The target was a DUF4440 domain-containing protein from Sphingomonadales.

Target sequence: MRIAPLFALLLLAGCEQPPAAPTAEQPQQPAAAPQADVSIETLRRIGDRFDAAQINKDAAALEVLVADDLVFVGSDGQRQDKRGFIAGYTDPDVTFDPIAIKDRVFIPLGPDAGLVGGDVVLSGTSDGQPFASRIRFADTFRRVDGEWRAVHIQSTRVQEPDQP

Starting minibinder sequence: MRYLSDEQKRIIRRTVRRYRRRHGEPDSAKDYYELKREARRRLREAGFAPSEYAGFFFFPGFFFYGFLLNLDLDEDEDEDE

The two are predicted to dock like this:
Amino acid sequence: MRIAPLFALLLLAGCEQPPAAPTAEQPQQPAAAPQADVSIETLRRIGDRFDAAQINKDAAALEVLVADDLVFVGSDGQRQDKRGFIAGYTDPDVTFDPIAIKDRVFIPLGPDAGLVGGDVVLSGTSDGQPFASRIRFADTFRRVDGEWRAVHIQSTRVQEPDQP
Amino acid sequence: MRYLSDEQKRIIRRTVRRYRRRHGEPDSAKDYYELKREARRRLREAGFAPSEYAGFFFFPGFFFYGFLLNLDLDEDEDEDE
Repeated sequence: MRIAPLFALLLLAGCEQPPAAPTAEQPQQPAAAPQADVSIETLRRIGDRFDAAQINKDAAALEVLVADDLVFVGSDGQRQDKRGFIAGYTDPDVTFDPIAIKDRVFIPLGPDAGLVGGDVVLSGTSDGQPFASRIRFADTFRRVDGEWRAVHIQSTRVQEPDQP
Repeated sequence: MRYLSDEQKRIIRRTVRRYRRRHGEPDSAKDYYELKREARRRLREAGFAPSEYAGFFFFPGFFFYGFLLNLDLDEDEDEDE
């Protein structure tokens, strides 16, 4: 009787391999380390880009930098949406003077959110009429699908201290 | 605070309602610009000087766009009817 064929098949079957956990059972990956908060420098860069898009009336940049579900509360207390916000800054009847933002605020709100605030005089012309308004603002950004977008904008009109 | 007069508000409401009937809801920045310009034009045609309403429109139009929201809240008290 030929013995070699039976032993070769039994050895190849590997039936004594209960790798105890192939289906159990890859060990779970260690829990990911907590993500660091967004850096101040990243918030500054996002804020600078957003402010430039507003002053330069860059509608294409604003479409990307503003969330579709934006809540904007203007300095008159009125709630507006993304379309109203963009229309206000891109209005062809409006021109803007250069701005200087002071009292800048950067607040990380976790790895994917942060607040950028400041104090600015927004000035220029609207329909040939000069305007100037001092506002304090807070722009809240969230990273959504890999992109940073404004989700909430709050503006407060500052009364000038030397007004009667 | 700076306020529009009741007559100025009525002119703006009528302008917005005509626009909606003719064109539907404004849904782009261009639509909002056209509506804002039409509202200002009708205020001038009614004899108001720009200084009497400029504060409502001049802060990049944000007050005007907020006013559109308030018009929907006041719809039951429409003076055009």

All structures and binding effects described here were inferred by computation, and none was measured.

## Trial 1: Y33A+R44L

The binder's Tyr33, in helix 2, lay against target Ala87, Thr90, Asp91 and Pro92 and hydrogen-bonded to Thr90 and the Asp91 backbone. Its Arg44 had no lasting contact. Y33A+R44L scored far below the starting design, which remained the running best. The variant could not be placed reliably on the target, probably because alanine offered neither the ring's surface nor its hydroxyl, although the swaps were not separated.

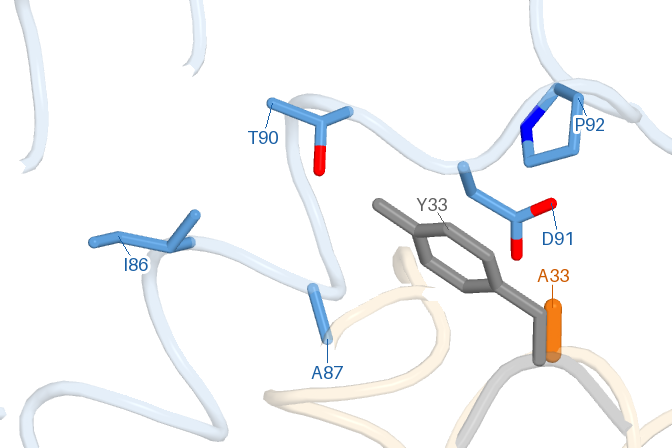
Y33A overlaid on the earlier pose near target Ala87, Thr90, Asp91 and Pro92, with the old side chain gray, the new one orange and target residues blue. Each close-up shows one of several predicted models, with close polar atoms joined by dashes; the description keeps to bonds found in a majority of the models.

## Trial 2: Y32A+R40T

In the same binder helix, Tyr32 rested on target Arg83 and Ala87, while Arg40 formed salt bridges with target Asp93 and Asp127. Y32A+R40T was predicted to diminish binding. Its bound arrangement was uncertain, and the cost may have come from lost aromatic packing, lost charge pairing or both.

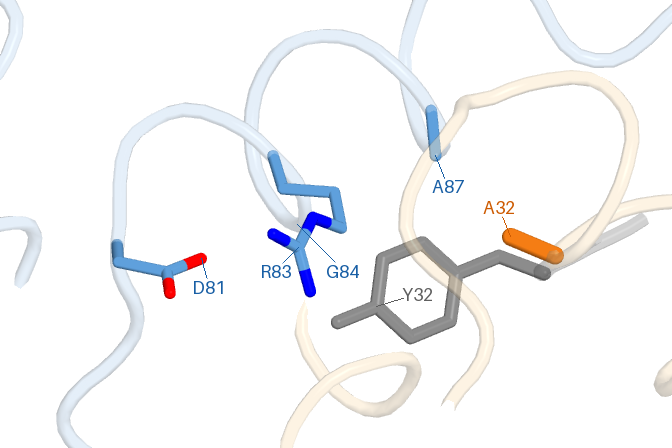
Y32A beside target Asp81, Arg83, Gly84 and Ala87.

## Trial 3: F63V+L69F

On binder helix 4, Phe63 contacted target Ser75 and Asp76, and Leu69 grazed target Arg79. F63V+L69F was predicted to be tolerated, scoring about level with the running best, and was not kept.

Val63 retained only the Asp76 contact, whereas Phe69 spread over target Arg79, Gln80 and Asp81. The binder's Tyr33 also traded its Ala87 packing and Thr90 hydrogen bonds for contacts with target Asp93. Gains and losses may have cancelled.

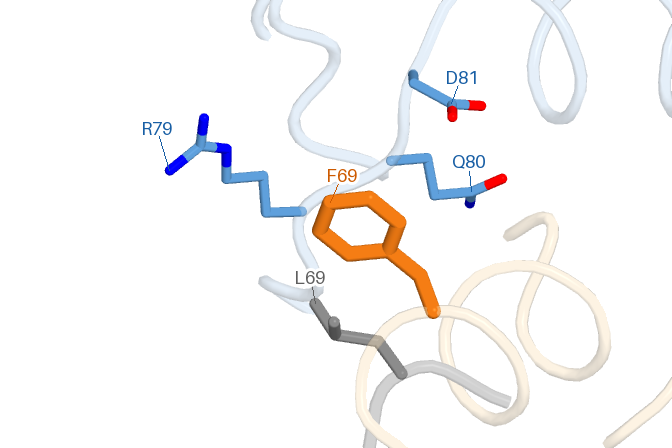
L69F beside target Arg79, Gln80 and Asp81.

## Trial 4: Y32K+Y65N

Two binder tyrosines leaned on a target helix, Tyr32 at Arg83 and Ala87, and Tyr65 at Ala87 and Gly88. The Y32K+Y65N variant was expected to be a much weaker binder than the running best. No dependable pose emerged. Small residues such as alanine and glycine leave a shallow surface that rings can cover, and lysine and asparagine may have covered it poorly.

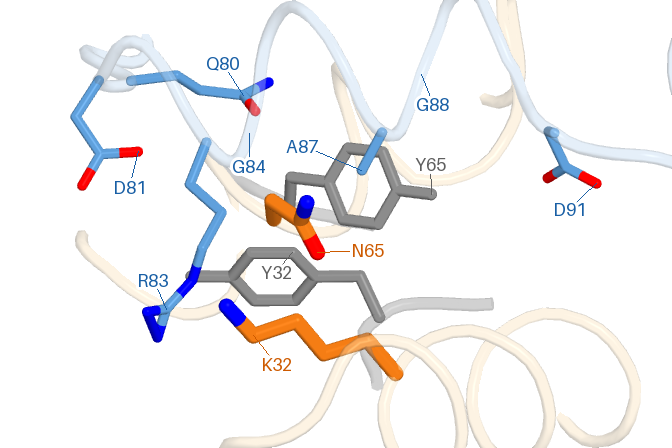
Y65N and Y32K with target Arg83, Gly84, Ala87 and Gly88.

## Trial 5: R40K+G61L+F62Q

The binder's Arg40 paired with target Asp93 and Asp127. In a binder loop, Gly61 had no persistent contact, while Phe62 nestled against target Phe72, Gly88 and Tyr89, its backbone hydrogen-bonding to Gln80. R40K+G61L+F62Q was predicted to be very damaging.

The new contacts could not be established. Lysine kept the charge with less reach, leucine restricted a flexible backbone, and glutamine removed a ring. Any of these could have contributed.

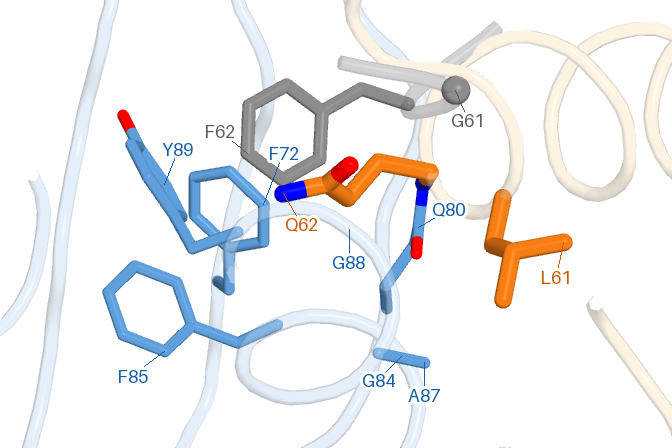
F62Q and G61L near target Phe72, Gln80, Gly88 and Tyr89.

## Trial 6: K36R+Y65N

The binder's Lys36 made a salt bridge with target Asp91, and its Tyr65 covered target Ala87 and Gly88. K36R+Y65N scored below the running best and yielded no trustworthy placement. Since arginine preserved the positive charge, suspicion fell on Y65N, shared with trial 4, though that swap was never tested alone.

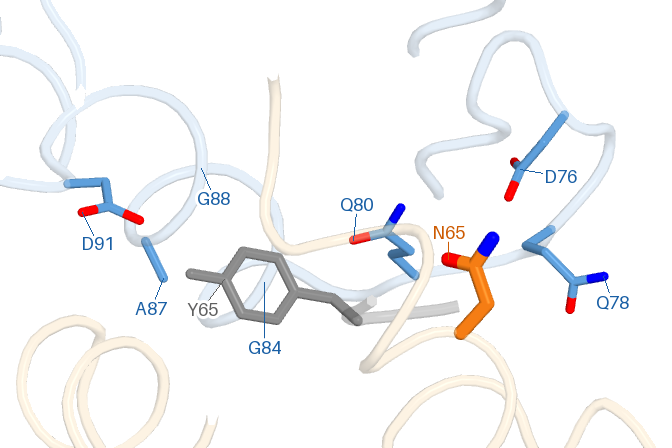
Y65N overlaid on the earlier pose near target Gly84, Ala87, Gly88 and Asp91.

## Trial 7: A29R+F58Y

Ala29 in binder helix 2 touched target Ala87, and Phe58 in the binder loop met target Phe131. A29R+F58Y was predicted to diminish binding sharply. The variant's position on the target was unresolved. Arginine may have crowded a close approach between helices, or the added hydroxyl may have suited a nonpolar contact poorly.

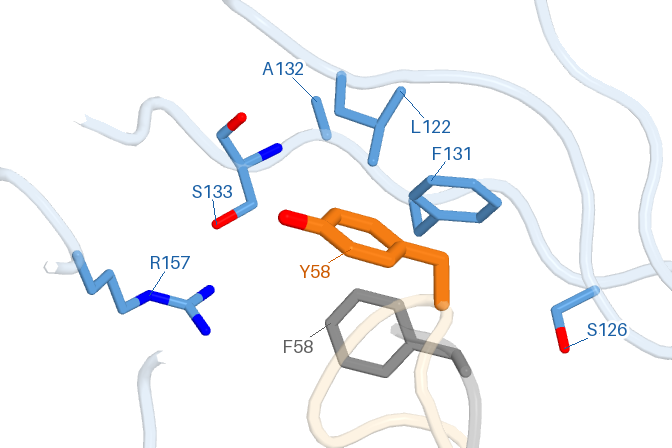
F58Y overlaid on the earlier pose near target Leu122, Ser126, Phe131 and Ser133.

## Trial 8: F62H+G66N

The binder's Phe62 sat against target Phe72, Gly88 and Tyr89, and its Gly66 lightly brushed target Gln78 and Gln80. With F62H+G66N, the design was expected to be a weaker binder. No clear pose was available to explain this. Asparagine may have needed room that glycine had not, although the more polar ring at position 62 could also have mattered.

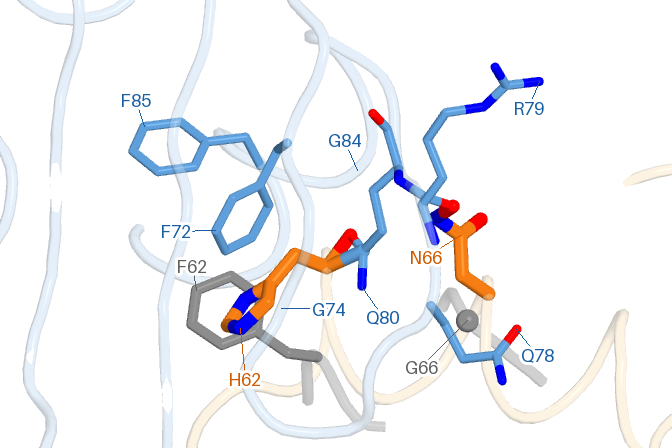
F62H and G66N near target Phe72, Gln78, Arg79 and Gln80.

## Trial 9: Y33D+F59N+P60N

The binder's Tyr33 engaged target Ala87 and Thr90 through Pro92. In the binder loop, Phe59 contacted target Leu122 and Ser133, and Pro60 met target Phe96 and Phe131. Y33D+F59N+P60N scored far below the running best.

The complex was too uncertain to assign contacts. Plausibly, the asparagines were poor partners for a hydrophobic patch, and the new aspartate was repelled by target Asp91.

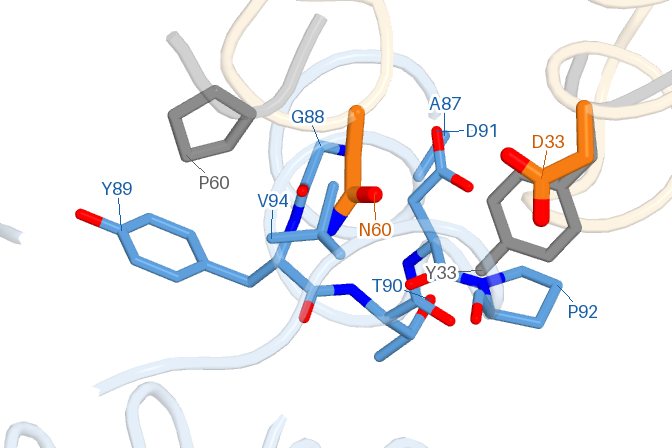
Y33D and P60N overlaid on the earlier pose near target Thr90, Asp91, Pro92 and Val94.

## Trial 10: D27I+R40Q+L69M

The binder's Asp27 and Leu69 only skimmed target Arg83 and Arg79, respectively, while its Arg40 bridged target Asp93 and Asp127. D27I+R40Q+L69M left predicted binding essentially unchanged, so the starting design stayed the running best.

Ile27 still skimmed Arg83, Met69 grazed target Asp81, and Gln40 hydrogen-bonded to Asp127. The binder's Pro60 exchanged target Phe96 for Ser133. The salt bridges at position 40 thus appeared dispensable here, perhaps because a long polar side chain still reached Asp127.

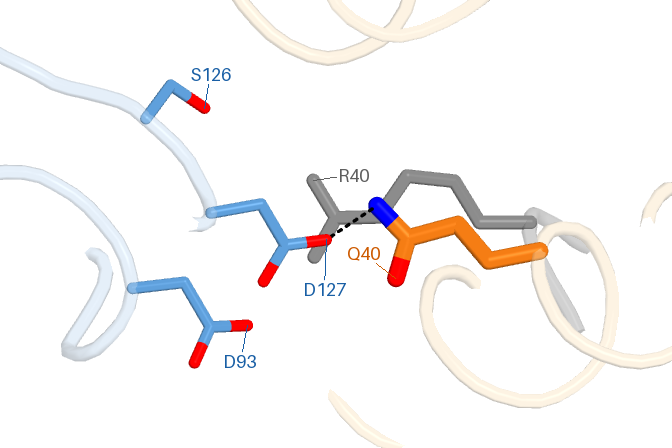
R40Q with target Asp93, Ser126 and Asp127.

## Trial 11: R44V+F62Y+L69K

Of these binder positions, Arg44 lacked a regular partner, Phe62 contacted target Phe72, Gly88 and Tyr89, and Leu69 just reached target Arg79. R44V+F62Y+L69K was predicted to be severely damaging. Without a credible pose, the cause remained open. The tyrosine hydroxyl might not have fitted, or lysine might have been repelled by Arg79.

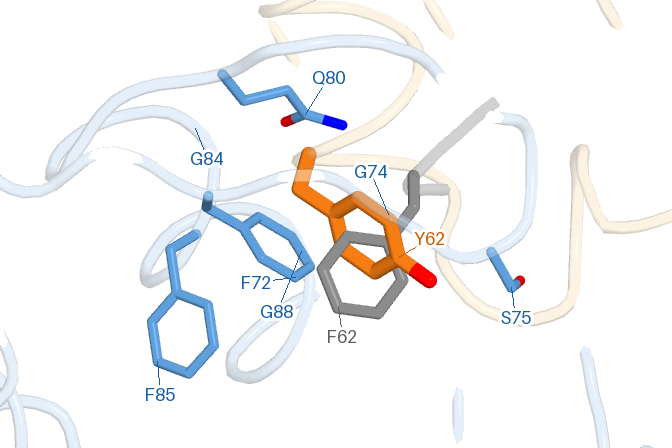
F62Y near target Phe72, Gln80, Phe85 and Gly88.

## Trial 12: Y32H+F62M+L69D

These swaps replaced the binder's Tyr32, on target Arg83 and Ala87, its Phe62, on target Phe72, Gly88 and Tyr89, and its Leu69, at the edge of target Arg79. Y32H+F62M+L69D scored below the running best. Its binding geometry was unsettled. Histidine may have covered the target helix less well, or aspartate may have sat unfavorably near target Asp81.

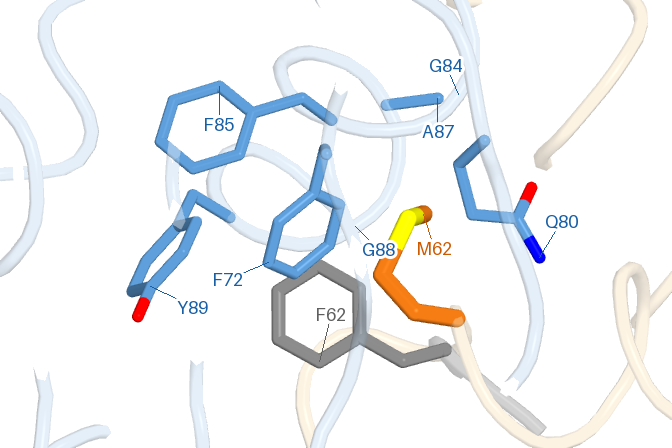
F62M near target Phe72, Gln80, Gly88 and Tyr89.

## Trial 13: F58A+F62Q+L69A

The binder's Phe58 lay on target Phe131, its Phe62 on target Phe72, Gly88 and Tyr89, and its Leu69 brushed target Arg79. F58A+F62Q+L69A was predicted to boost binding greatly and became the running best.

Ala58 only grazed target Ser126 and Asp127. Gln62 rested on target Gly88 and hydrogen-bonded to its backbone, and Ala69 settled against target Gln80 and Asp81. Elsewhere in the binder, Ala29 gained packing with target Ile86, Phe59 reached Gly88, and Tyr32 hydrogen-bonded to Asp81, while Tyr33 lost its hydrogen bonds to target Thr90 and Asp91.

Trimming bulky side chains may have let the binder seat itself differently, but no single swap could be credited. F62Q had also been part of the large predicted loss in trial 5, suggesting that the accompanying swaps mattered.

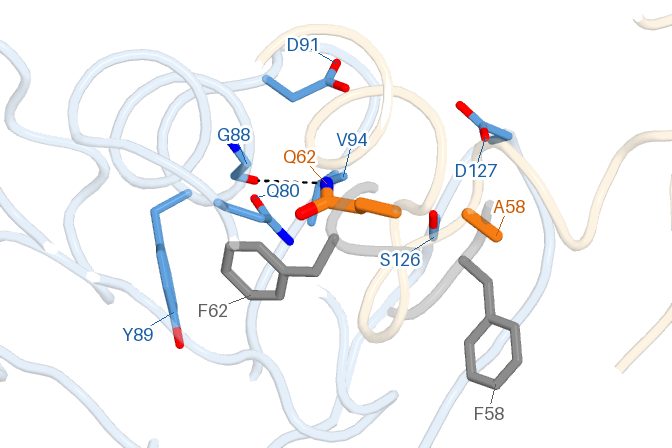
F62Q and F58A with target Gly88, Tyr89, Ser126 and Asp127.

## Trial 14: A54S+G55K

In the new running best, Ala54 and Gly55 of binder helix 3 made no sustained contact with the target. A54S+G55K was predicted to be advantageous, and both swaps were carried forward. Neither new residue engaged the target consistently, so contacts did not explain the gain. Replacing glycine may have steadied the helix.

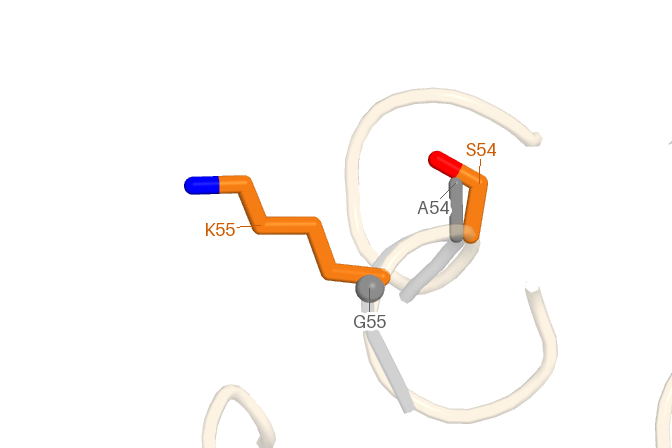
A54S and G55K, with no target residue close enough to be drawn.

## Trial 15: Y3E+Y32L+P60N

The binder's Tyr3 had no stable target partner. Its Tyr32 now covered target Asp81, Arg83 and Gly84 and hydrogen-bonded to Asp81, while its Pro60 touched target Ser133. Y3E+Y32L+P60N scored far below the running best and was dropped.

Glu3 likewise found no partner, Leu32 contacted target Arg83 and Ala87 without the hydrogen bond, and Asn60 merely brushed target Val94. The binder's Tyr65 and Ala69 lost packing with Gly84 and Asp81, respectively. New hydrogen bonds, from binder Asn70 to target Gln78 and from the binder's Phe57 backbone to target Ser126, apparently did not compensate. Losing the Tyr32 ring and hydroxyl, or the rigidity of proline, was a likely cause.

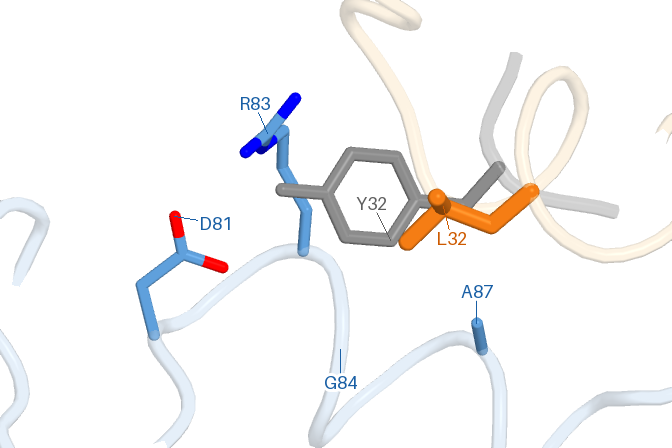
Y32L beside target Asp81, Arg83, Gly84 and Ala87.

## What the predictions favored

The overall best design came from trial 14, carried A54S+G55K+F58A+F62Q+L69A, and was expected to be a much stronger binder than the start, with a confidently modelled interface.

Final sequence: MRYLSDEQKRIIRRTVRRYRRRHGEPDSAKDYYELKREARRRLREAGFAPSEYSKFFAFPGQFFYGFLANLDLDEDEDEDE

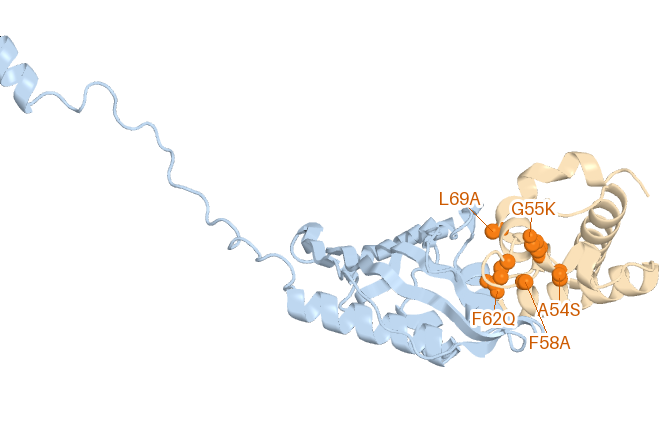
The final complex, with the target pale blue, the binder pale orange and side chains that differ from the start as orange spheres.

Along the target's helix and adjoining loops, the predictions favored tyrosines that both packed and hydrogen-bonded: binder Tyr32 bonded to target Asp81, Tyr33 to Asp93 and Tyr65 to Asp91. The binder's positive Lys36 and Arg40 complemented target Asp91, Asp93 and Asp127, though glutamine was tolerated at position 40. Its aromatic Phe59 covered a hydrophobic patch including target Tyr89, Val94, Phe96, Leu122 and Phe131, with the rigid binder Pro60 alongside.

Elsewhere in the binder, the predictions favored less bulk: alanines at 58 and 69 together with a glutamine at 62 that reached the target backbone. Ser54 and Lys55 helped as a pair without steady contacts. The swaps to avoid, each judged only in combination, were those that removed the three tyrosines, made Phe59 or Pro60 polar, enlarged Ala29, Gly61 or Gly66, or put a charge at position 69.